Student: The target is a polymerase beta nucleotidyltransferase domain-containing protein from Saganbacteria, possibly just one domain of it: MVNPASEKILSDVKVIVLRVILNYLPQKNVFIFLFGSQVSKEEFSASDIDVGLLCDDKVDNSILVKIKDEIAEKVRTLRHIDLIDFNTVNDKLFLESALRRIIIWHETPKSKIYLDNLKKRLGV

The starting binder is a nanobody: QVQLQESGGGLVQAGGSLRLSCAASGTTSSFSIMGWYRQAPGKERELVASINILDIPNYADSVKGRFTISRDNAKNTVYLQMNSLKPEDTAVYYCAVALGFRGDSEEAYDYWGQGTQVTVSS

Numbering each chain sequentially, how does the nanobody sit?

Tutor: All structures and binding effects here come from assessing modelled interfaces, not from measurement. In CDR1, T28, S30 and S32 hydrogen-bond to the target's K112, E107 and I102, respectively. In CDR2, N52 bonds to the backbone of target R100, I53 and L54 rest against a patch formed by L99, I102, L115 and K119, and D55 makes a salt bridge with that lysine. In CDR3, D104 pairs with target K41.

Student: The first trial is N58->Q, in CDR2, where the asparagine has no stable contact with the target. What happens?

Tutor: Predicted affinity is essentially unchanged, so the starting design remains the current lead. Q58 reaches target R100 with a hydrogen bond, but binder D104 loses its salt bridge to K41. The two effects may cancel.

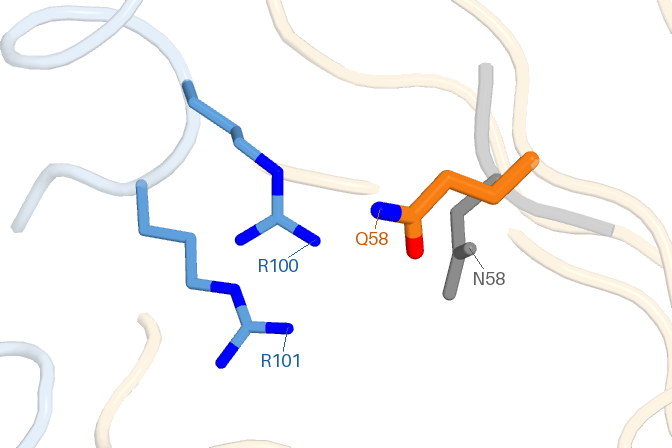
N58->Q near target R100 and R101, with the old side chain gray, the new one orange and target residues blue. These views use one predicted model apiece and draw its polar contacts as dashes; the text goes by what most predictions agree on, which may be fewer bonds.

Student: What about L54->V? That CDR2 leucine lies against target L99 and K119.

Tutor: It gives a predicted gain and becomes the current lead. Valine keeps those contacts and adds target L115 and L122, while binder D55 settles against K119 and binder R102 bonds to the backbone of Q38. The shorter, branched side chain probably nests better among these helical leucines.

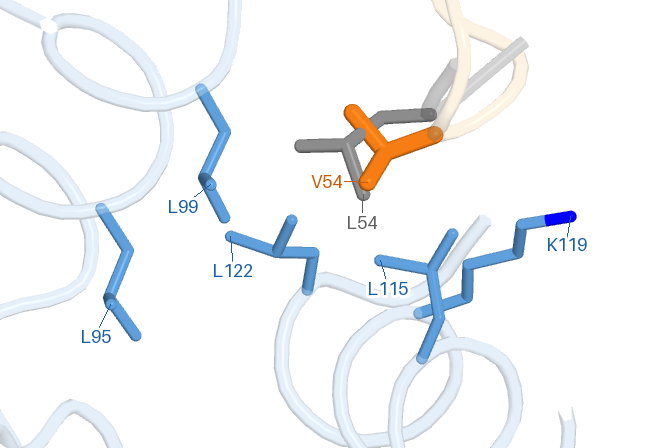
L54->V among target L95, L99, L115, K119 and L122.

Student: Next is R102->K in CDR3. Besides that bond to Q38, the arginine touches target V2 and I103.

Tutor: The prediction hardly moves, and the current lead keeps its arginine. Lysine makes no lasting contact, though binder F101 now meets target V39. That may compensate, or keeping the positive charge may be enough here.

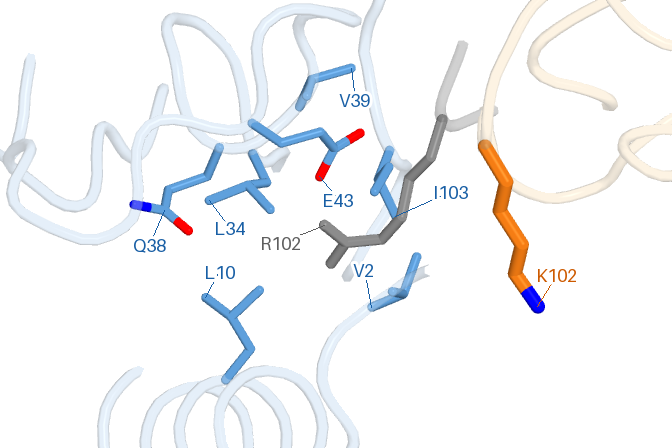
R102->K with target V2, L10, Q38, V39 and I103.

Student: And I53->D/G103->R? In CDR2, I53 contacts target I102 and L115, and its backbone bonds to K119. In CDR3, G103 only grazes target V39, S40, K41 and R101.

Tutor: The pair is expected to reduce affinity sharply, and the variant cannot be placed reliably. Aspartate would put a charge against a hydrophobic patch, and arginine would add bulk and positive charge near basic residues. Either could be responsible.

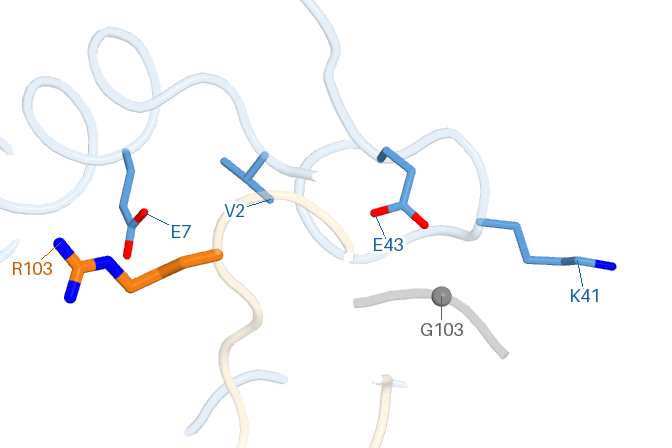
G103->R laid onto the earlier design's pose, with target V2, E7, K41 and E43.

Student: How does S30->D/G100->N fare? S30 bonds to target E107 through both backbone and side chain, while G100 in CDR3 just brushes target I103.

Tutor: That is a predicted loss, with no dependable binding arrangement. Aspartate would replace a hydrogen-bond donor with a negative charge facing a glutamate. Losing the glycine could also strain CDR3, so the cause stays open.

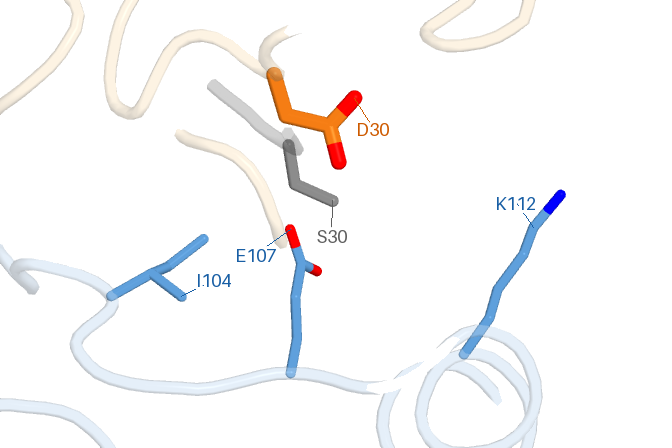
S30->D beside target I104, E107 and K112.

Student: Now V54->A/D55->N. The valine touches target L99, L115, K119 and L122, and the aspartate has its salt bridge to K119.

Tutor: A large loss is predicted, and the binder's position becomes uncertain. Alanine offers less hydrophobic surface and asparagine lacks the charge. Both plausibly weaken CDR2's hold, in shares this trial cannot separate.

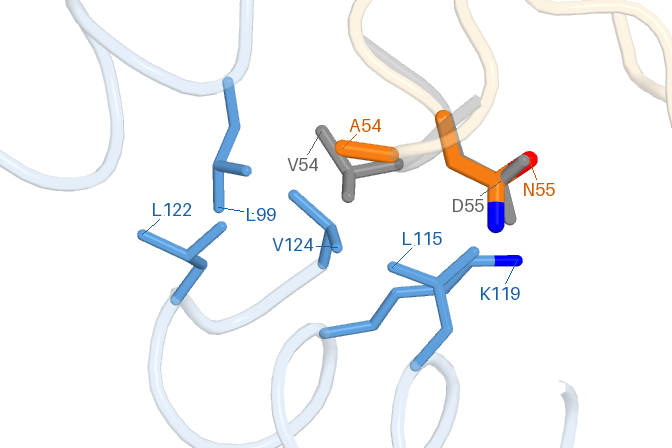
V54->A/D55->N laid onto the earlier design's pose, with target L99, L115, K119, L122 and V124.

Student: What of T28->Y/N52->Q? The backbone of T28 bonds to target K112. N52 bonds to the backbones of target L99 and R100 and leans on R100.

Tutor: Together they are expected to reduce affinity, and no trustworthy complex emerges. Hydrogen bonds to a backbone demand precise reach, so glutamine may be too long, though the bulky tyrosine could also be the problem.

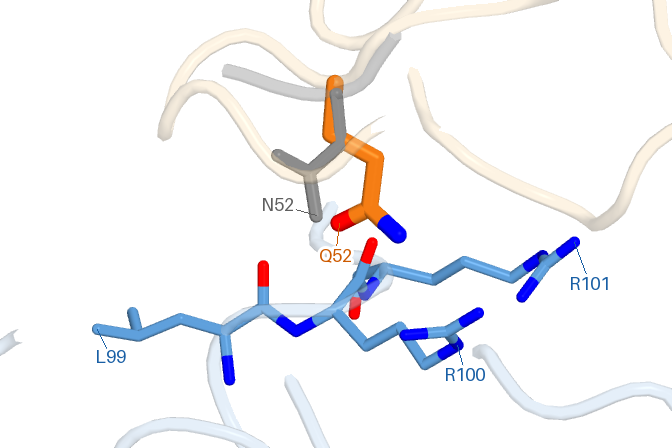
N52->Q laid onto the earlier design's pose, with target L99, R100 and R101.

Student: Then comes F101->I in CDR3, where the phenylalanine rests against target R101.

Tutor: This mutation is expected to enhance affinity, and it joins V54 in the current lead. Isoleucine only skims target V39, R101, I102 and I103, so the contacts do not explain the gain. Perhaps a smaller side chain lets the loop settle more easily.

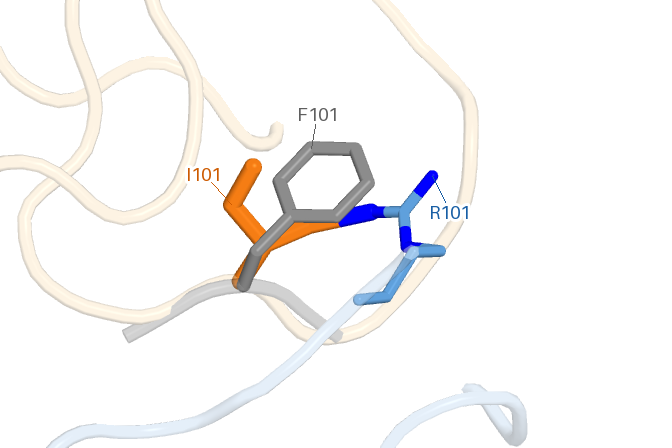
F101->I next to target R101.

Student: What does S30->H/D55->G do? Those residues hold the hydrogen bonds to target E107 and the salt bridge to target K119.

Tutor: It brings a large predicted loss and leaves the docking unresolved. Histidine may not fit where serine does, and glycine cannot pair with a lysine. Each position has now appeared in two unfavorable pairs, which is suggestive, but neither is tested alone.

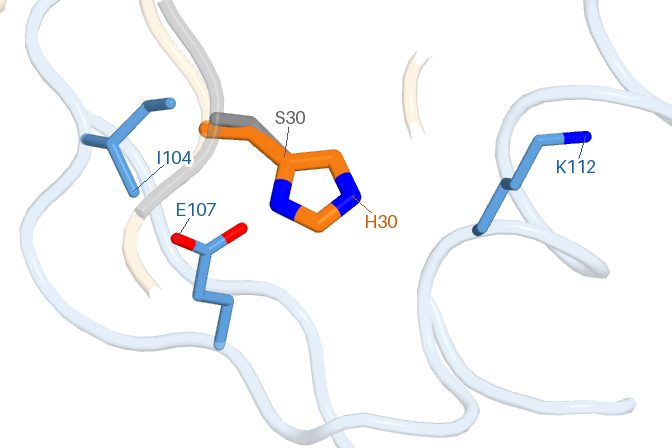
S30->H beside target I104, E107 and K112.

Student: And S32->E, in CDR1? In the current lead, this serine only lightly touches target I102.

Tutor: Affinity is expected to fall steeply, with no credible placement for the variant. A long, charged side chain probably cannot be accommodated against the target's run of isoleucines, I102 to I104. A residue with little contact can still have little room for change.

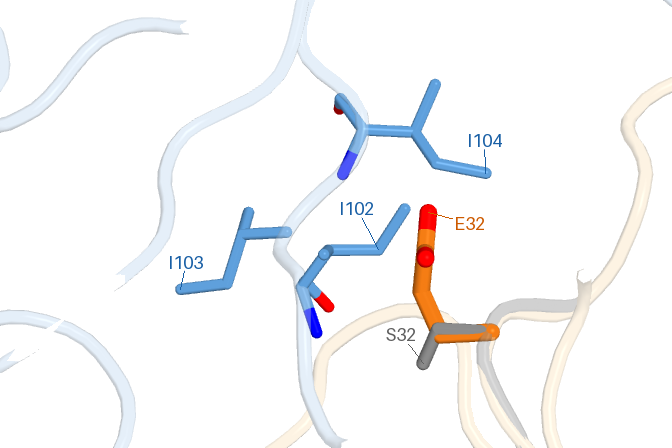
S32->E laid onto the earlier design's pose, with target I102, I103 and I104.

Student: Next is N58->Q/S105->G, in CDR2 and CDR3. Neither original residue touches the target consistently.

Tutor: The result is a large predicted gain, and both mutations enter the current lead. The new residues make no stable contact either, but binder R102 now lies against target E7. Glycine might let CDR3 adopt a better shape. Still, N58->Q was neutral on a different background and S105->G is never tried alone, so the credit belongs to the pair.

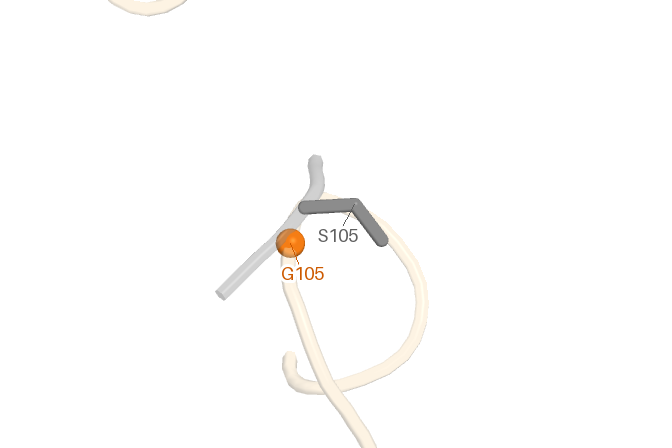
S105->G, with no target residue close enough to be drawn.

Student: What about R102->E? The arginine now contacts target V2, E7, L10 and I103, with a salt bridge to E7 and hydrogen bonds to Q38.

Tutor: The charge reversal gives a large predicted loss. Glutamate sits near the like-charged E7 without arginine's network, and binder S32 loses its contact with target I102. Since lysine was tolerated in an earlier lead, charge seems to matter more than arginine's exact shape.

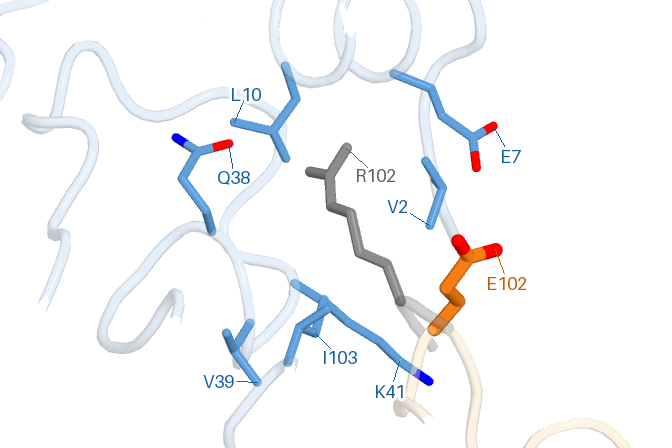
R102->E with target V2, E7, L10, Q38, V39, K41 and I103.

Student: How about D104->H? This CDR3 aspartate now sits close to another negative charge, target E42.

Tutor: It is expected to reduce affinity. Histidine removes that pairing of like charges, and it touches and hydrogen-bonds to target K41, so the contacts do not account for the loss. Aspartate may support the loop's shape or suit the nearby basic residues.

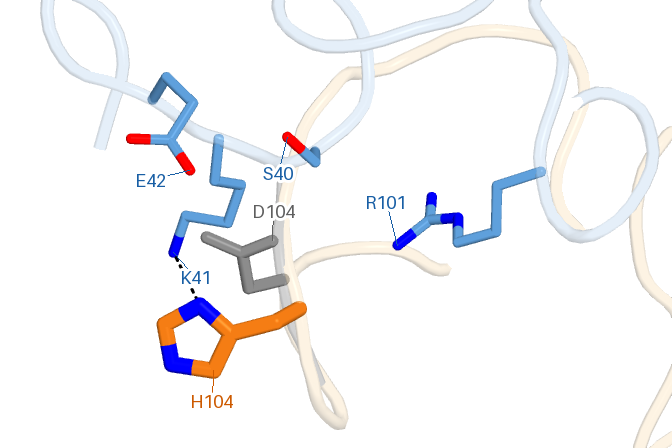
D104->H near target S40, K41, E42 and R101.

Student: Now E107->Y, at the binder's own E107 in CDR3, which forms a salt bridge with target K41.

Tutor: The predicted loss is large. Tyrosine finds no stable partner, and binder R102 no longer lies against target E7. The salt bridge probably helps hold the whole loop in position.

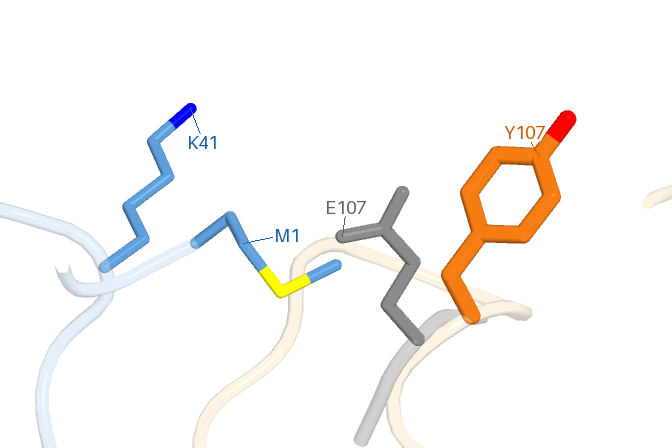
Binder E107->Y near target M1 and K41.

Student: And G103->N? The glycine's backbone now hydrogen-bonds to target R101.

Tutor: This is expected to reduce affinity greatly. Asparagine keeps the same bond, so lost contacts are not the explanation. The loop may need backbone angles that favor glycine, which would also fit the earlier result involving arginine here.

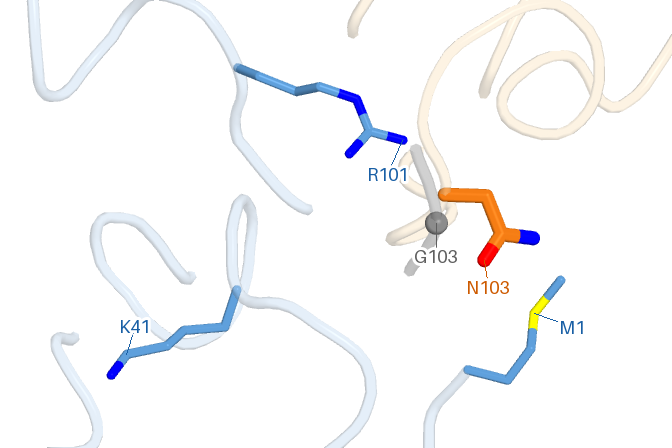
G103->N with target M1, K41 and R101.

Student: What happens with V54->H? The valine sits against target L99, K119 and L122.

Tutor: A large predicted loss follows, and the complex cannot be modelled with assurance. A polar ring likely suits this leucine-lined surface poorly, whereas aliphatic leucine is accommodated and valine does better still.

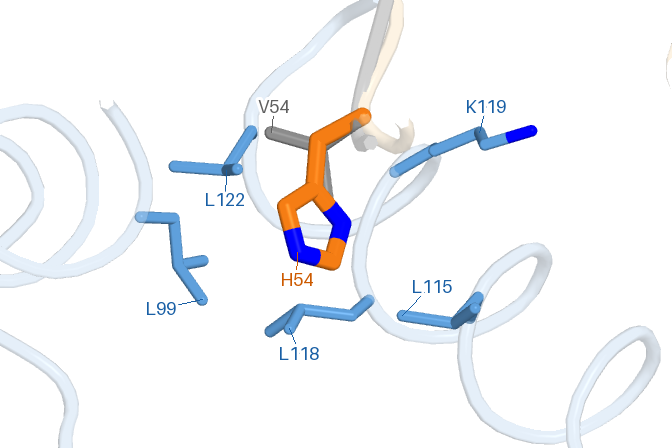
V54->H laid onto the earlier design's pose, with target L99, L115, L118, K119 and L122.

Student: Which design comes out best overall?

Tutor: The one carrying L54->V/N58->Q/F101->I/S105->G. It shows a large predicted gain over the start, with moderate confidence in its modelled interface. Its sequence is: QVQLQESGGGLVQAGGSLRLSCAASGTTSSFSIMGWYRQAPGKERELVASINIVDIPQYADSVKGRFTISRDNAKNTVYLQMNSLKPEDTAVYYCAVALGIRGDGEEAYDYWGQGTQVTVSS

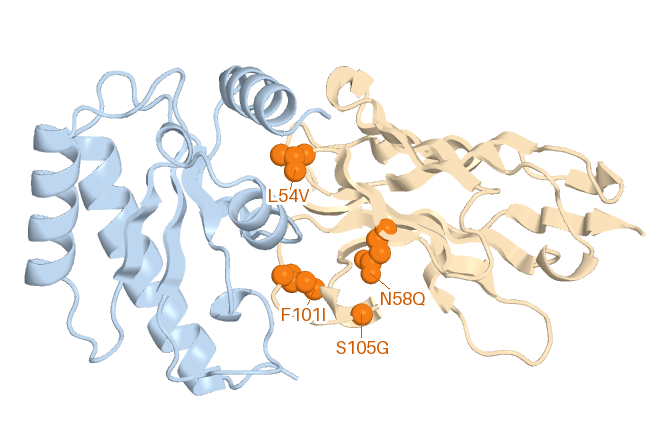
The whole final complex, with the target pale blue, the binder pale orange and side chains that differ from the start as orange spheres.

Student: So what does this target want from a binder?

Tutor: In CDR2, the predictions favor aliphatic side chains against target L99, I102, L115 and L122, especially valine at binder position 54. They also favor keeping I53, N52 for its bond to the target backbone, and D55 opposite target K119, although those are only changed in pairs. In CDR1, small serines suit positions 30 and 32, facing target E107 and I102, with firmer evidence for 32.

In CDR3, they favor a positive charge at 102 for target E7, glycine at 103, aspartate at 104 and glutamate at 107 for target K41. Isoleucine at 101 and the Q58/G105 pair are also preferred despite little direct contact.

They disfavor charged or polar bulk against the hydrophobic patches, an acid facing target E7, giving up the salt bridge to K41, and replacing binder G103. An added contact does not by itself mean better predicted binding.